A nanobody against an extradiol dioxygenase: changes in the binding loops and their predicted effects

The target was an extradiol dioxygenase from Betaproteobacteria, or possibly one domain of it. Enzymes of this family open catechol-type aromatic rings. The binder was a nanobody of 118 residues, and both chains are numbered sequentially from their first residue.

Target sequence: MKLNHLSLPTAHPAELADFFVSYFDFVITRQKSDCSMIALTYDGFDLVIQASGAGGGSYPKDFHFGFILGDMEQVQAAHARLKLLEINKVGQIVHGGRGAQFFVTGPDGINIEIACHI
Starting nanobody: QVQLVESGGGLVRPGGSLRLSCAASGSNFSSYSMGWYRQAPGKQRELVARIYIDGSTRYADSVKGRFTISRDNAKNAVYLQMNSLKPEDTAVYYCNARDLSRAREQYWGQGTQVTVSS

Here is the predicted structure of the unmutated complex.
């Protein structure tokens, strides 16, 4: 059994979808005409973006998910590429005992981690 | 596959208005996230405004309340209405299109100069 599916609620479904397409190479595979649901895929991982009801807000600041890359050179290459895209905030690479990581902050404050581990 | 042609730039006095237009060629315009970016000499290109596939919008803080992005899917066009122009709005303005059905597919126009000067 593999974890390969996630659903994300948002008040801004088209903007959040654009973020995943632009930054992380997802592609839209299905959507409702009113964008109340947008399905995306990347490398066998399915992401479903659903319009949230009234009172839609930010993701908790500690909520995140992301990608573990093979080494520091891959993290540095991803960091350089993502900084050129400029629509959202790209954090600095932080080095620690497990390796290194940085975060990309997207719509509604969603945090995506790019890391490598030693 | 998509060509973007900007028009409507020019010289304007502070407090004046301009309307930029971007004509898109090609199919599937309704699947494109559209945006305006600007670049002043010696600076990085920055987002001014985006309009997403559901018609929702995002603006840079520096232009909120003064600029309005809109789109006309029947005419394959996107517009930027710029009011209350300031000298710091002087830049080359670029139209951008992202095809959300294809990873990393985006297109840029040639740019149109906007100069705000007395």
């Amino acid at each position: 059994m593999k974890l390969n599916h996630l659903s994300l609620p948002t008040a801004h479904p088209a903007e959040l979808a654009d973020f995943f397409v632009s930054y992380f190479d997802f592609v839209i595979t299905r959507q409702k005409s009113d964008c109340s649901m947008i399905a995306l895929t990347y490398d066998g991982f399915d992401l479903v973006i659903q319009a949230s009801g009234a009172g839609g807000g930010s993701y908790p600041k500690d909520f995140h998910f992301g990608f573990i890359l093979g080494d520091m050179e891959q993290v540095q290459a991803a960091h350089a590429r993502l900084k050129l895209l400029e629509i959202n905030k790209v954090g600095q690479i932080v080095h620690g005992g497990r390796g290194a990581q940085f975060f990309v902050t997207g719509p509604d404050g969603i945090n995506i981690e790019i890391a490598c581990h030693i | 596959q998509v060509q973007l042609v900007e028009s409507g730039g020019g010289l304007v006095r502070p407090g004046g208005s301009l309307r930029l237009s971007c004509a898109a060629s090609g199919s599937n315009f309704s699947s494109y996230s559209m945006g305006w970016y600007r670049q002043a000499p010696g600076k990085q290109r920055e987002l001014v405004a985006r309009i997403y596939i559901d018609g929702s919008t995002r603006y840079a803080d520096s232009v909120k309340g003064r600029f309005t992005i809109s789109r006309d899917n029947a005419k394959n066009a996107v517009y930027l209405q710029m009011n209350s122009l300031k000298p710091e709005d002087t830049a080359v303005y670029y139209c951008n299109a992202r095809d959300l059905s294809r990873a990393r597919e985006q297109y840029w126009g040639q740019g149109t100069q906007v100069t705000v000067s007395s």

All structures and binding outcomes described here were predicted from modelled complexes of target and binder; none was measured.

In its computed pose, the starting design used its second and third binding loops (CDR2 and CDR3). In CDR2, Arg50 formed a salt bridge with target Asp18, and Arg58 formed one with target Glu15. Tyr52 lay against target Ala14, Glu15 and Asp18, while Ile53 and Asp54 reached target Cys35. In CDR3, Arg98 paired with Asp18, and Leu100 packed against Asp18, Val21 and Ile28, with its backbone hydrogen-bonded to that of Ile28. Ala103 and Arg104 met target Asp25, Arg104 through a salt bridge, although it also sat near the like-charged target Arg81. Each mutant below was compared with the incumbent, the best design up to that point.

1. The first mutant combined Tyr52 to Phe in CDR2 with Arg104 to Lys in CDR3. Tyr52 had packed on target Ala14, Glu15 and Asp18; Arg104 had paired with Asp25 and lain against Arg81. Against the incumbent, the pair was predicted roughly to tie on binding, and the starting design was retained. Phe52 kept all three contacts, and Lys104 kept the salt bridge but not the packing on Arg81. The preserved aromatic ring and positive charge plausibly account for the small effect.

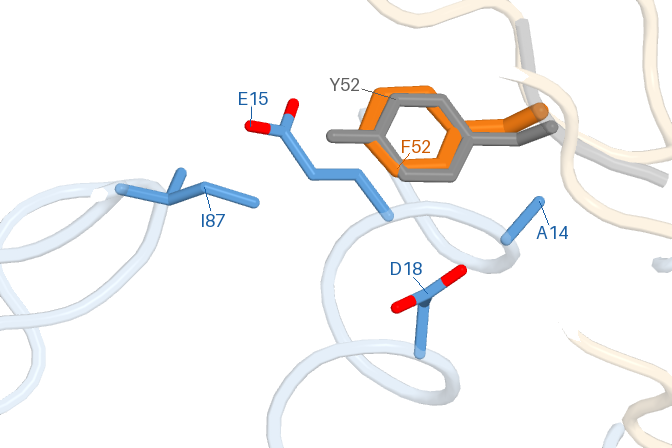
Close-up of Tyr52 to Phe, with the old side chain in gray, the new one in orange, and target residues Ala14, Glu15, Asp18 and Ile87 in blue. The close-ups each come from a single predicted structure, whose polar contacts are dashed; the text goes by what most predictions agree on, which may be fewer bonds.

2. The next mutant joined Leu100 to Tyr with Arg104 to Lys. Leu100 had packed on target Asp18, Val21 and Ile28 and held the backbone hydrogen bond to Ile28; Arg104 had paired with Asp25. In this mutant, recognition of the target was predicted to be far poorer than in the incumbent, which stayed in place. Neither new residue was placed with confidence, so contacts could not explain the result. Tyrosine's greater bulk and polarity at position 100 may have contributed.

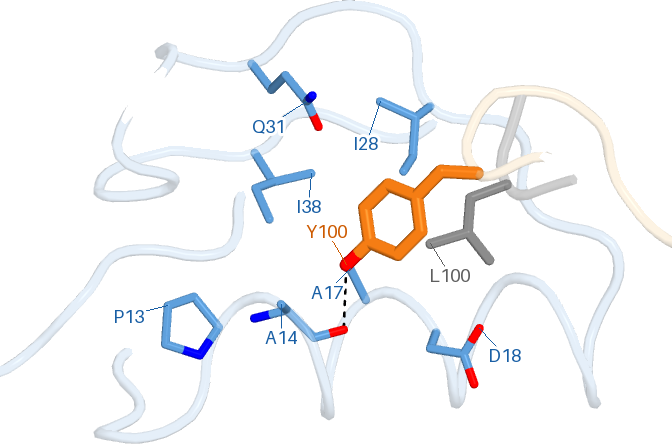
Close-up of Leu100 to Tyr, with target residues including Ala14, Ala17, Asp18, Ile28 and Gln31.

3. Arg104 to Lys was then paired with Gln106 to Phe, also in CDR3. Arg104 had its salt bridge to target Asp25, whereas Gln106 had no steady contact with the target. This mutant was expected to lose affinity, and the incumbent was unchanged. The model gave no reliable placement for either side chain, leaving the cause open; an exposed, nonpolar phenylalanine is one possible liability.

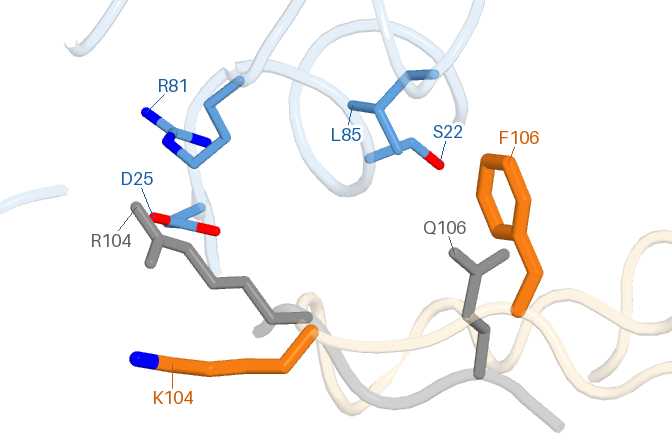
Close-up of Arg104 to Lys and Gln106 to Phe, with target residues Ser22, Asp25, Arg81 and Leu85.

4. This mutant carried Ser56 to Phe in CDR2 and Leu100 to Lys in CDR3. Ser56 had only grazed target Ala14, while Leu100 had filled its place against Asp18, Val21 and Ile28. Against the incumbent, it was predicted to lose on binding, and it was set aside. Phe56 gained packing on target His12 and Glu15, but Lys100 touched only Ile28 and Gln31 and lost the backbone hydrogen bond. A charged side chain was probably a poor substitute for leucine beside Val21 and Ile28.

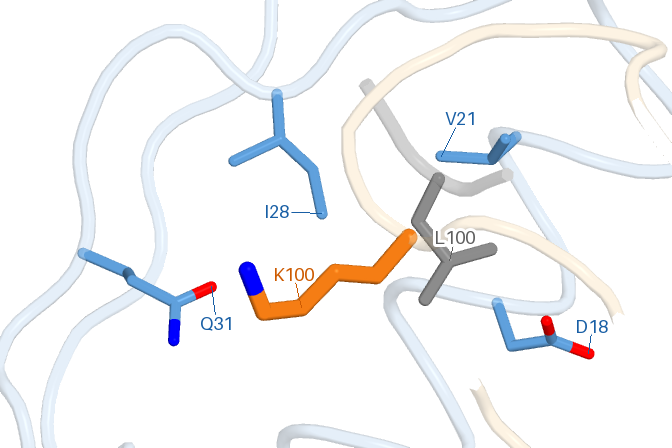
Close-up of Leu100 to Lys, with target residues Asp18, Val21, Ile28 and Gln31.

5. Tyr52 to Ile was combined with Arg98 to Gln. Tyr52 had covered target Ala14, Glu15 and Asp18; Arg98 had formed a salt bridge with Asp18 and packed on Ser22. Recognition of the target was predicted to be much poorer than in the incumbent, which was kept. Neither replacement had a trustworthy pose. The pair removed both an aromatic ring and a positive charge facing Asp18, and either loss could have mattered.

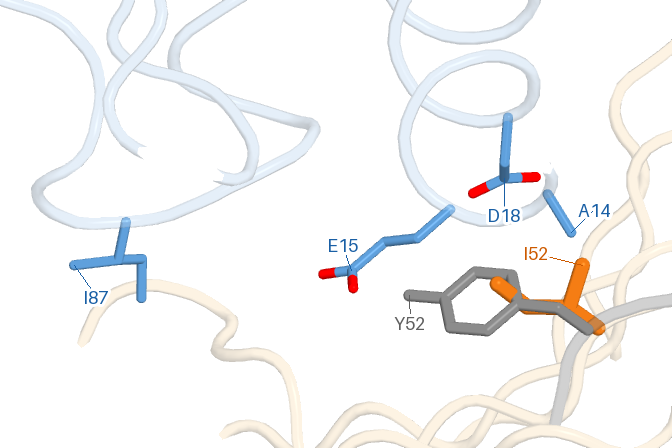
Close-up of Tyr52 to Ile, with target residues Ala14, Glu15, Asp18 and Ile87.

6. Tyr52 to Phe returned, now with Ser101 to Thr in CDR3. Tyr52 made its usual contacts with target Ala14, Glu15 and Asp18, while Ser101 merely brushed Val27. The mutant was predicted to gain affinity for the target, and both changes were carried forward in a new incumbent. Phe52 held the same three contacts, and Thr101 lightly touched Val27 and Ile28. Threonine's extra methyl group may have suited these nonpolar neighbours, but the two changes were not separated.

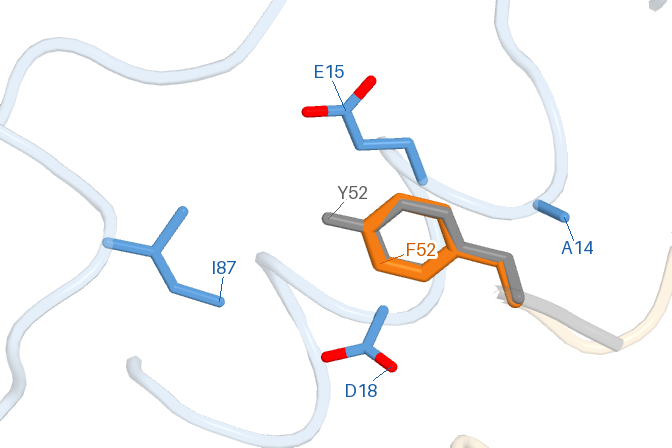
Close-up of Tyr52 to Phe, with target residues Ala14, Glu15, Asp18 and Ile87.

7. On this new background, Leu100 to Tyr was paired with Gln106 to Phe. Leu100 still packed on target Asp18, Val21 and Ile28, and Gln106 still lacked a steady contact. Against the incumbent, the mutant was predicted to lose heavily on binding, so it was not adopted. Tyr100 hydrogen-bonded to Asp18 and kept the backbone bond to Ile28, but gave up Val21; Phe106 found no steady partner. Arg98 exchanged its salt bridge with Asp18 for a hydrogen bond to Ser22, a loss of charge pairing that probably weakened the interface.

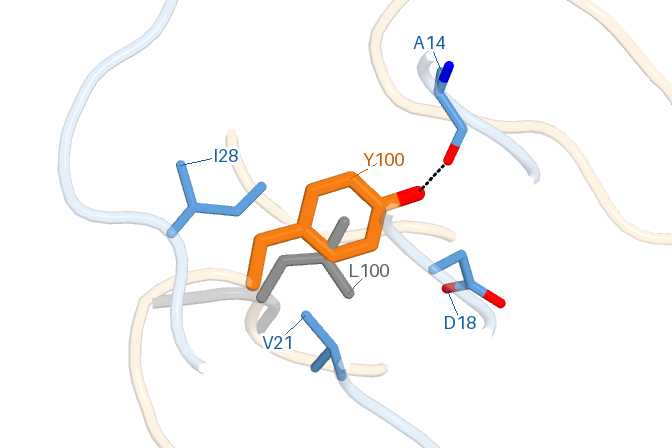
Close-up of Leu100 to Tyr, with target residues Ala14, Asp18, Val21 and Ile28.

8. Leu100 to Tyr was next combined with Thr101 to Gln. Leu100 had its full set of contacts, and Thr101 only skimmed target Val27 and Ile28. In this mutant, recognition was predicted to be poorer than in the incumbent, which remained. Tyr100 moved onto target Ala17 and Ile28, without the backbone hydrogen bond, and Gln101 made only glancing contacts. Binder Ser33 also lost its hydrogen bond to Asp18, while Arg98 gained one to Tyr23. Loss of contacts around Asp18 is the likeliest reason.

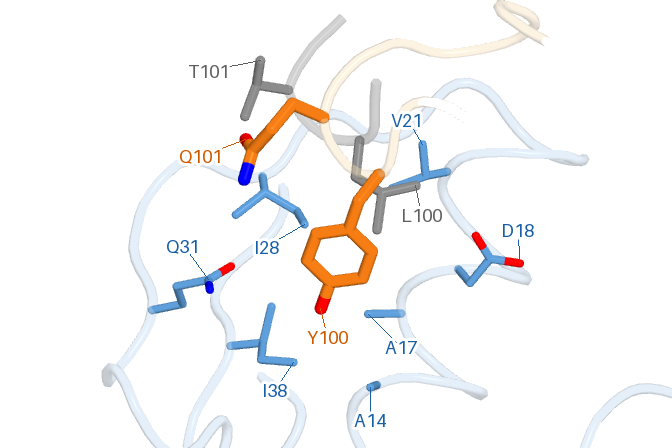
Close-up of Leu100 to Tyr and Thr101 to Gln, with target residues including Ala17, Asp18, Val21, Ile28 and Gln31.

9. Leu100 to Tyr and Arg104 to Lys were tried again, on the newer background. The old residues had packed on Asp18, Val21 and Ile28, and on Asp25 and Arg81, respectively. The mutant was predicted to lose a great deal of affinity, and the incumbent stood. Yet Tyr100 kept the packing and hydrogen-bonded to Asp18 and Ser22, and Lys104 kept its salt bridge with Asp25. The missing backbone bond to Ile28 may have counted, but the contacts did not clearly explain so large a drop.

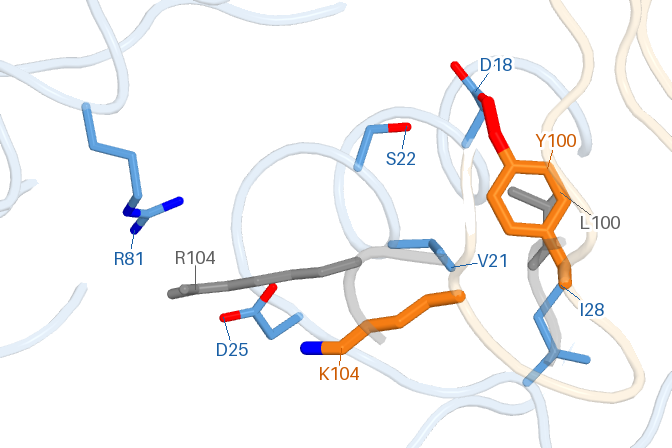
Close-up of Leu100 to Tyr and Arg104 to Lys, with target residues Asp18, Val21, Ser22, Asp25, Ile28 and Arg81.

10. Arg50 to Leu in CDR2 was joined with Thr101 to Gln in CDR3. In the incumbent's model, Arg50 only brushed target Asp18, without the salt bridge seen in the starting design, and Thr101 brushed Val27 and Ile28. Against the incumbent, the mutant was predicted to win on binding, and both changes were carried forward. Leu50 lightly touched target Ile87, and Gln101 kept its faint contacts. Arg58 gained a hydrogen bond to the backbone of Ile87, and Arg98 one to Ser22; these polar contacts may have helped, though neither change was isolated.

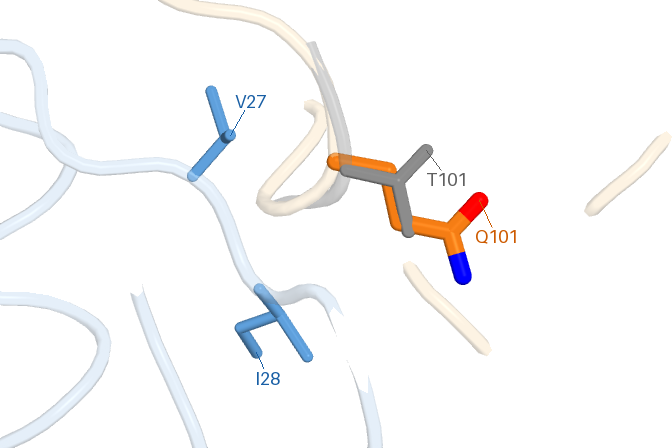
Close-up of Thr101 to Gln, with target residues Val27 and Ile28.

11. The combination of Leu100 to Tyr and Arg104 to Lys was repeated on the updated incumbent. Leu100 still bridged target Asp18, Val21 and Ile28, and Arg104 still paired with Asp25. Recognition was predicted to be far poorer than in the incumbent, which was retained. Tyr100 packed on Ala17 and Ile28 and hydrogen-bonded to Gln31, but Lys104 had no steady contact. Although Gln101, Arg102 and Ala103 made new contacts nearby, the loss of the charge pair with Asp25 probably weighed against binding.

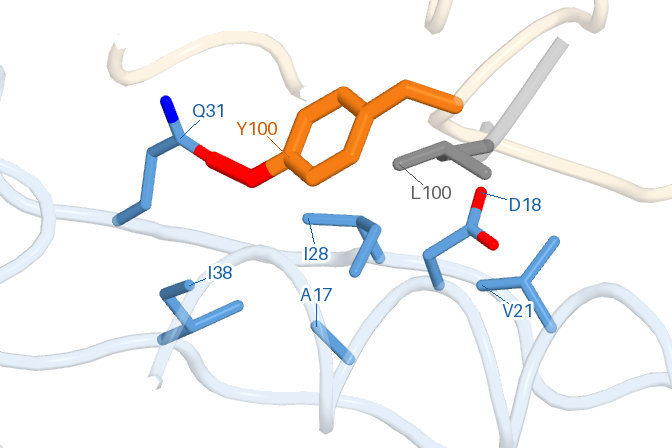
Close-up of Leu100 to Tyr, with target residues Ala17, Asp18, Val21, Ile28, Gln31 and Ile38.

12. Leu100 to Tyr was again paired with Gln106 to Phe. Leu100 had its established contacts, and Gln106 had none that were steady. The mutant was expected to lose affinity for the target, and the incumbent was kept. Phe106 now packed on target Ser22, Tyr23 and Leu85, but Tyr100 touched only Ala17 and Ile28. The hydrogen bonds from Arg58 to Ile87 and from Arg98 to Ser22 disappeared. The added aromatic packing apparently did not repay these losses.

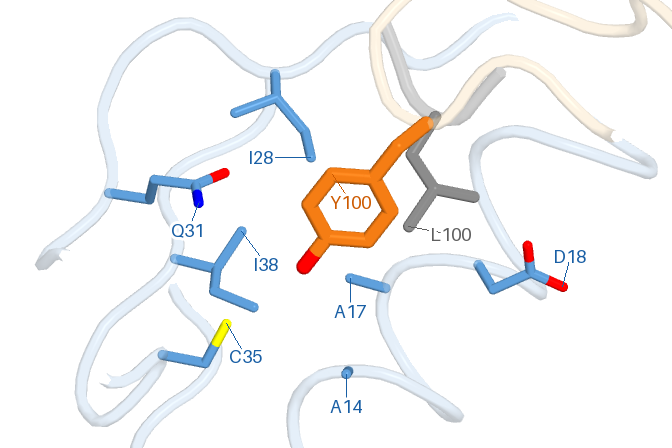
Close-up of Leu100 to Tyr, with target residues including Ala14, Ala17, Asp18, Ile28 and Gln31.

13. This mutant paired two nonpolar replacements, Leu50 to Met and Leu100 to Ile. Leu50 had barely met target Ile87, whereas Leu100 had packed on Asp18, Val21 and Ile28. Against the incumbent, it was predicted to lose on binding by a wide margin, and it was dropped. Met50 packed more fully on Ile87, but Ile100 lost Val21 and the backbone bond to Ile28. Isoleucine's different shape, despite its similar size and polarity, may have fitted poorly.

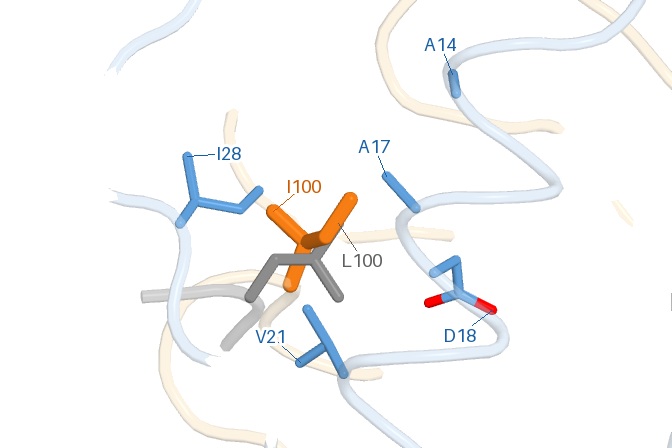
Close-up of Leu100 to Ile, with target residues Ala14, Ala17, Asp18, Val21 and Ile28.

14. Leu50 to Arg, which restored the starting residue, was combined with Arg104 to Ser. Leu50 had only a slight contact with target Ile87; Arg104 had its salt bridge with Asp25 and packing on Arg81. Recognition was predicted to be far poorer than in the incumbent, which stayed. Arg50 found no steady contact, and Ser104 retained only a hydrogen bond to Asp25. Arg58 also lost its bond to Ile87. Serine is short and uncharged, so the missing charge pair was a likely contributor.

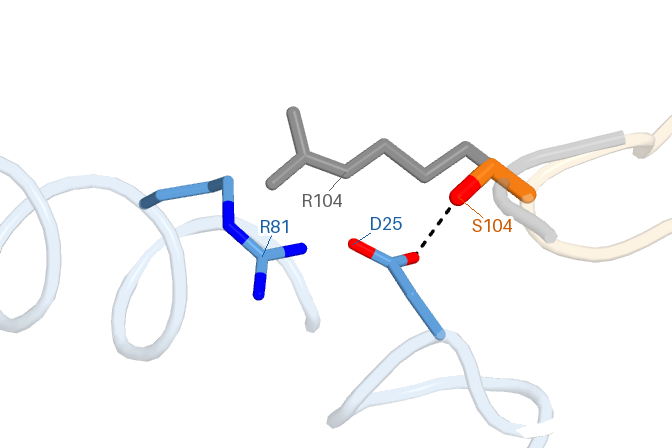
Close-up of Arg104 to Ser, with target residues Asp25 and Arg81.

15. Phe52 to Tyr, also a return to the starting residue, was paired with Leu100 to Asp. Phe52 had lain on target Ala14, Glu15 and Asp18, and Leu100 on Asp18, Val21 and Ile28. The mutant was predicted to lose much of its affinity, and the incumbent was unchanged. No dependable pose emerged for either residue. A negative charge at position 100, close to target Asp18, would be expected to be unfavourable.

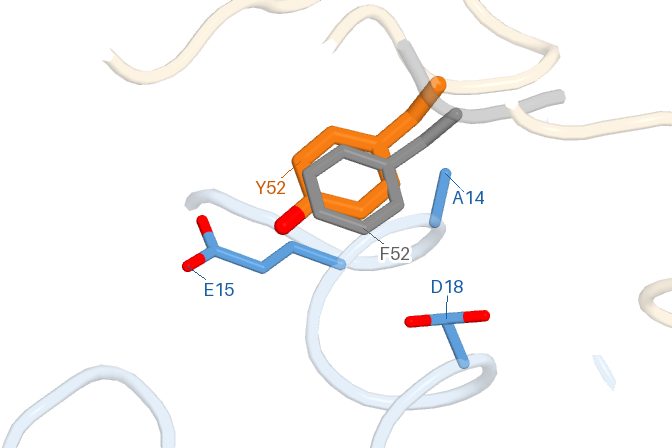
Close-up of Phe52 to Tyr, with target residues Ala14, Glu15 and Asp18.

16. Phe52 to Val was tested with Leu100 to Arg, altering the same two contact sites. Against the incumbent, this mutant was predicted to lose on binding by a wide margin, and it was not carried forward. Its side chains were not placed confidently. Valine offers less surface than phenylalanine for Ala14, Glu15 and Asp18, and arginine brings charge to a position beside nonpolar Val21 and Ile28; either may have contributed.

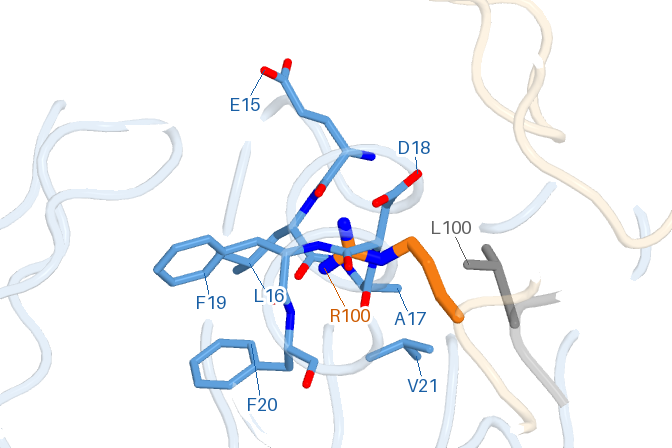
Close-up of Leu100 to Arg, with the mutant laid onto the earlier design's pose and target residues including Glu15, Ala17, Asp18 and Val21.

17. Arg58 to Ser in CDR2 accompanied Leu100 to Phe in CDR3. Arg58 had formed a salt bridge with target Glu15 and a hydrogen bond to the backbone of Ile87; Leu100 had its usual packing and backbone bond. Recognition was predicted to be far poorer than in the incumbent, which was kept. The model supported no firm placement of the new residues. Serine cannot replace arginine's charge opposite Glu15, a probable part of the loss, while phenylalanine's effect remained unresolved.

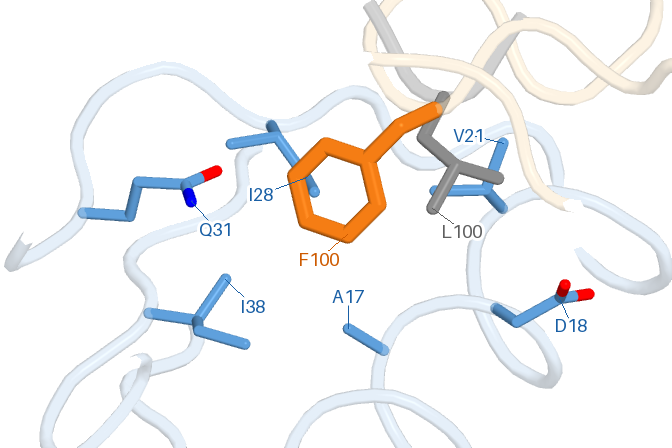
Close-up of Leu100 to Phe, with the mutant laid onto the earlier design's pose and target residues including Ala17, Asp18, Val21, Ile28 and Gln31.

18. Gln101 to Phe was combined with Arg104 to Tyr. Gln101 had grazed target Val27 and Ile28, and Arg104 had paired with Asp25 while lying against Arg81. The mutant was predicted to lose a great deal of affinity, and the incumbent stood. Phe101 packed on Ile28, and Tyr104 still packed on Asp25 and Arg81, but without a salt bridge. Packing alone was probably a weak replacement for the charge pair with Asp25.

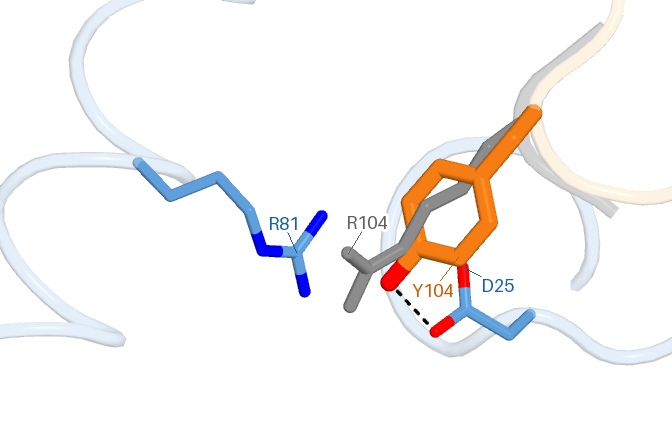
Close-up of Arg104 to Tyr, with target residues Asp25 and Arg81.

The best design overall was therefore the mutant from trial 10, which differed from the starting nanobody by Arg50 to Leu, Tyr52 to Phe and Ser101 to Gln. It was predicted to bind far better than the starting design, with a confidently modelled interface.

Best nanobody: QVQLVESGGGLVRPGGSLRLSCAASGSNFSSYSMGWYRQAPGKQRELVALIFIDGSTRYADSVKGRFTISRDNAKNAVYLQMNSLKPEDTAVYYCNARDLQRAREQYWGQGTQVTVSS

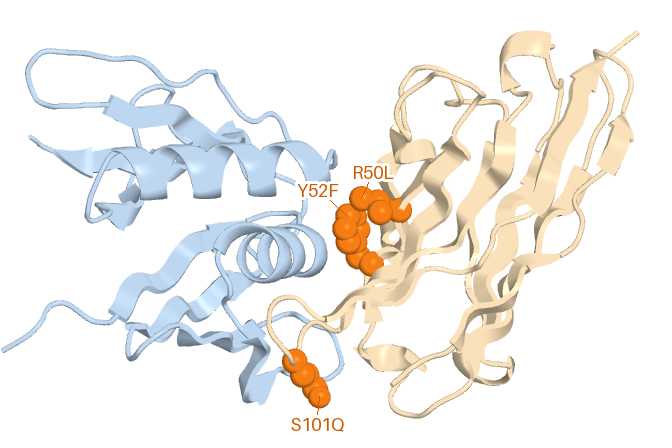
The whole final complex, with the target in pale blue, the binder in pale orange, and the side chains that differ from the start as orange spheres.

The predictions favoured a binder that matched this target's mixture of acidic and nonpolar surface. Position 100 called most consistently for leucine, set against Asp18, Val21 and Ile28 with a backbone hydrogen bond to Ile28. Tyrosine, lysine, isoleucine, aspartate, arginine and phenylalanine all accompanied predicted losses there. Each came with a second change, so their separate costs remained uncertain, but the pattern advised against replacing this leucine.

Arginines best served the acidic contacts: Arg58 with Glu15, Arg98 with Asp18, and Arg104 with Asp25. Lysine at 104 was roughly neutral alongside Phe52, whereas serine and tyrosine there appeared only in much weaker mutants. The single tests of Ser58 and Gln98 also pointed towards keeping the charge, though both were confounded by partner changes.

At position 52, an aromatic side chain suited Ala14, Glu15 and Asp18. Phenylalanine was in the best design, while isoleucine and valine occurred only in losing pairs. Leucine at 50 and glutamine at 101 were favoured together, despite slight contacts, so their individual value was unknown. Phenylalanine at 106 never accompanied a gain, even when it packed on the target. Overall, the predictions favoured preserving Leu100 and the acidic pairings before seeking extra contact at the edges.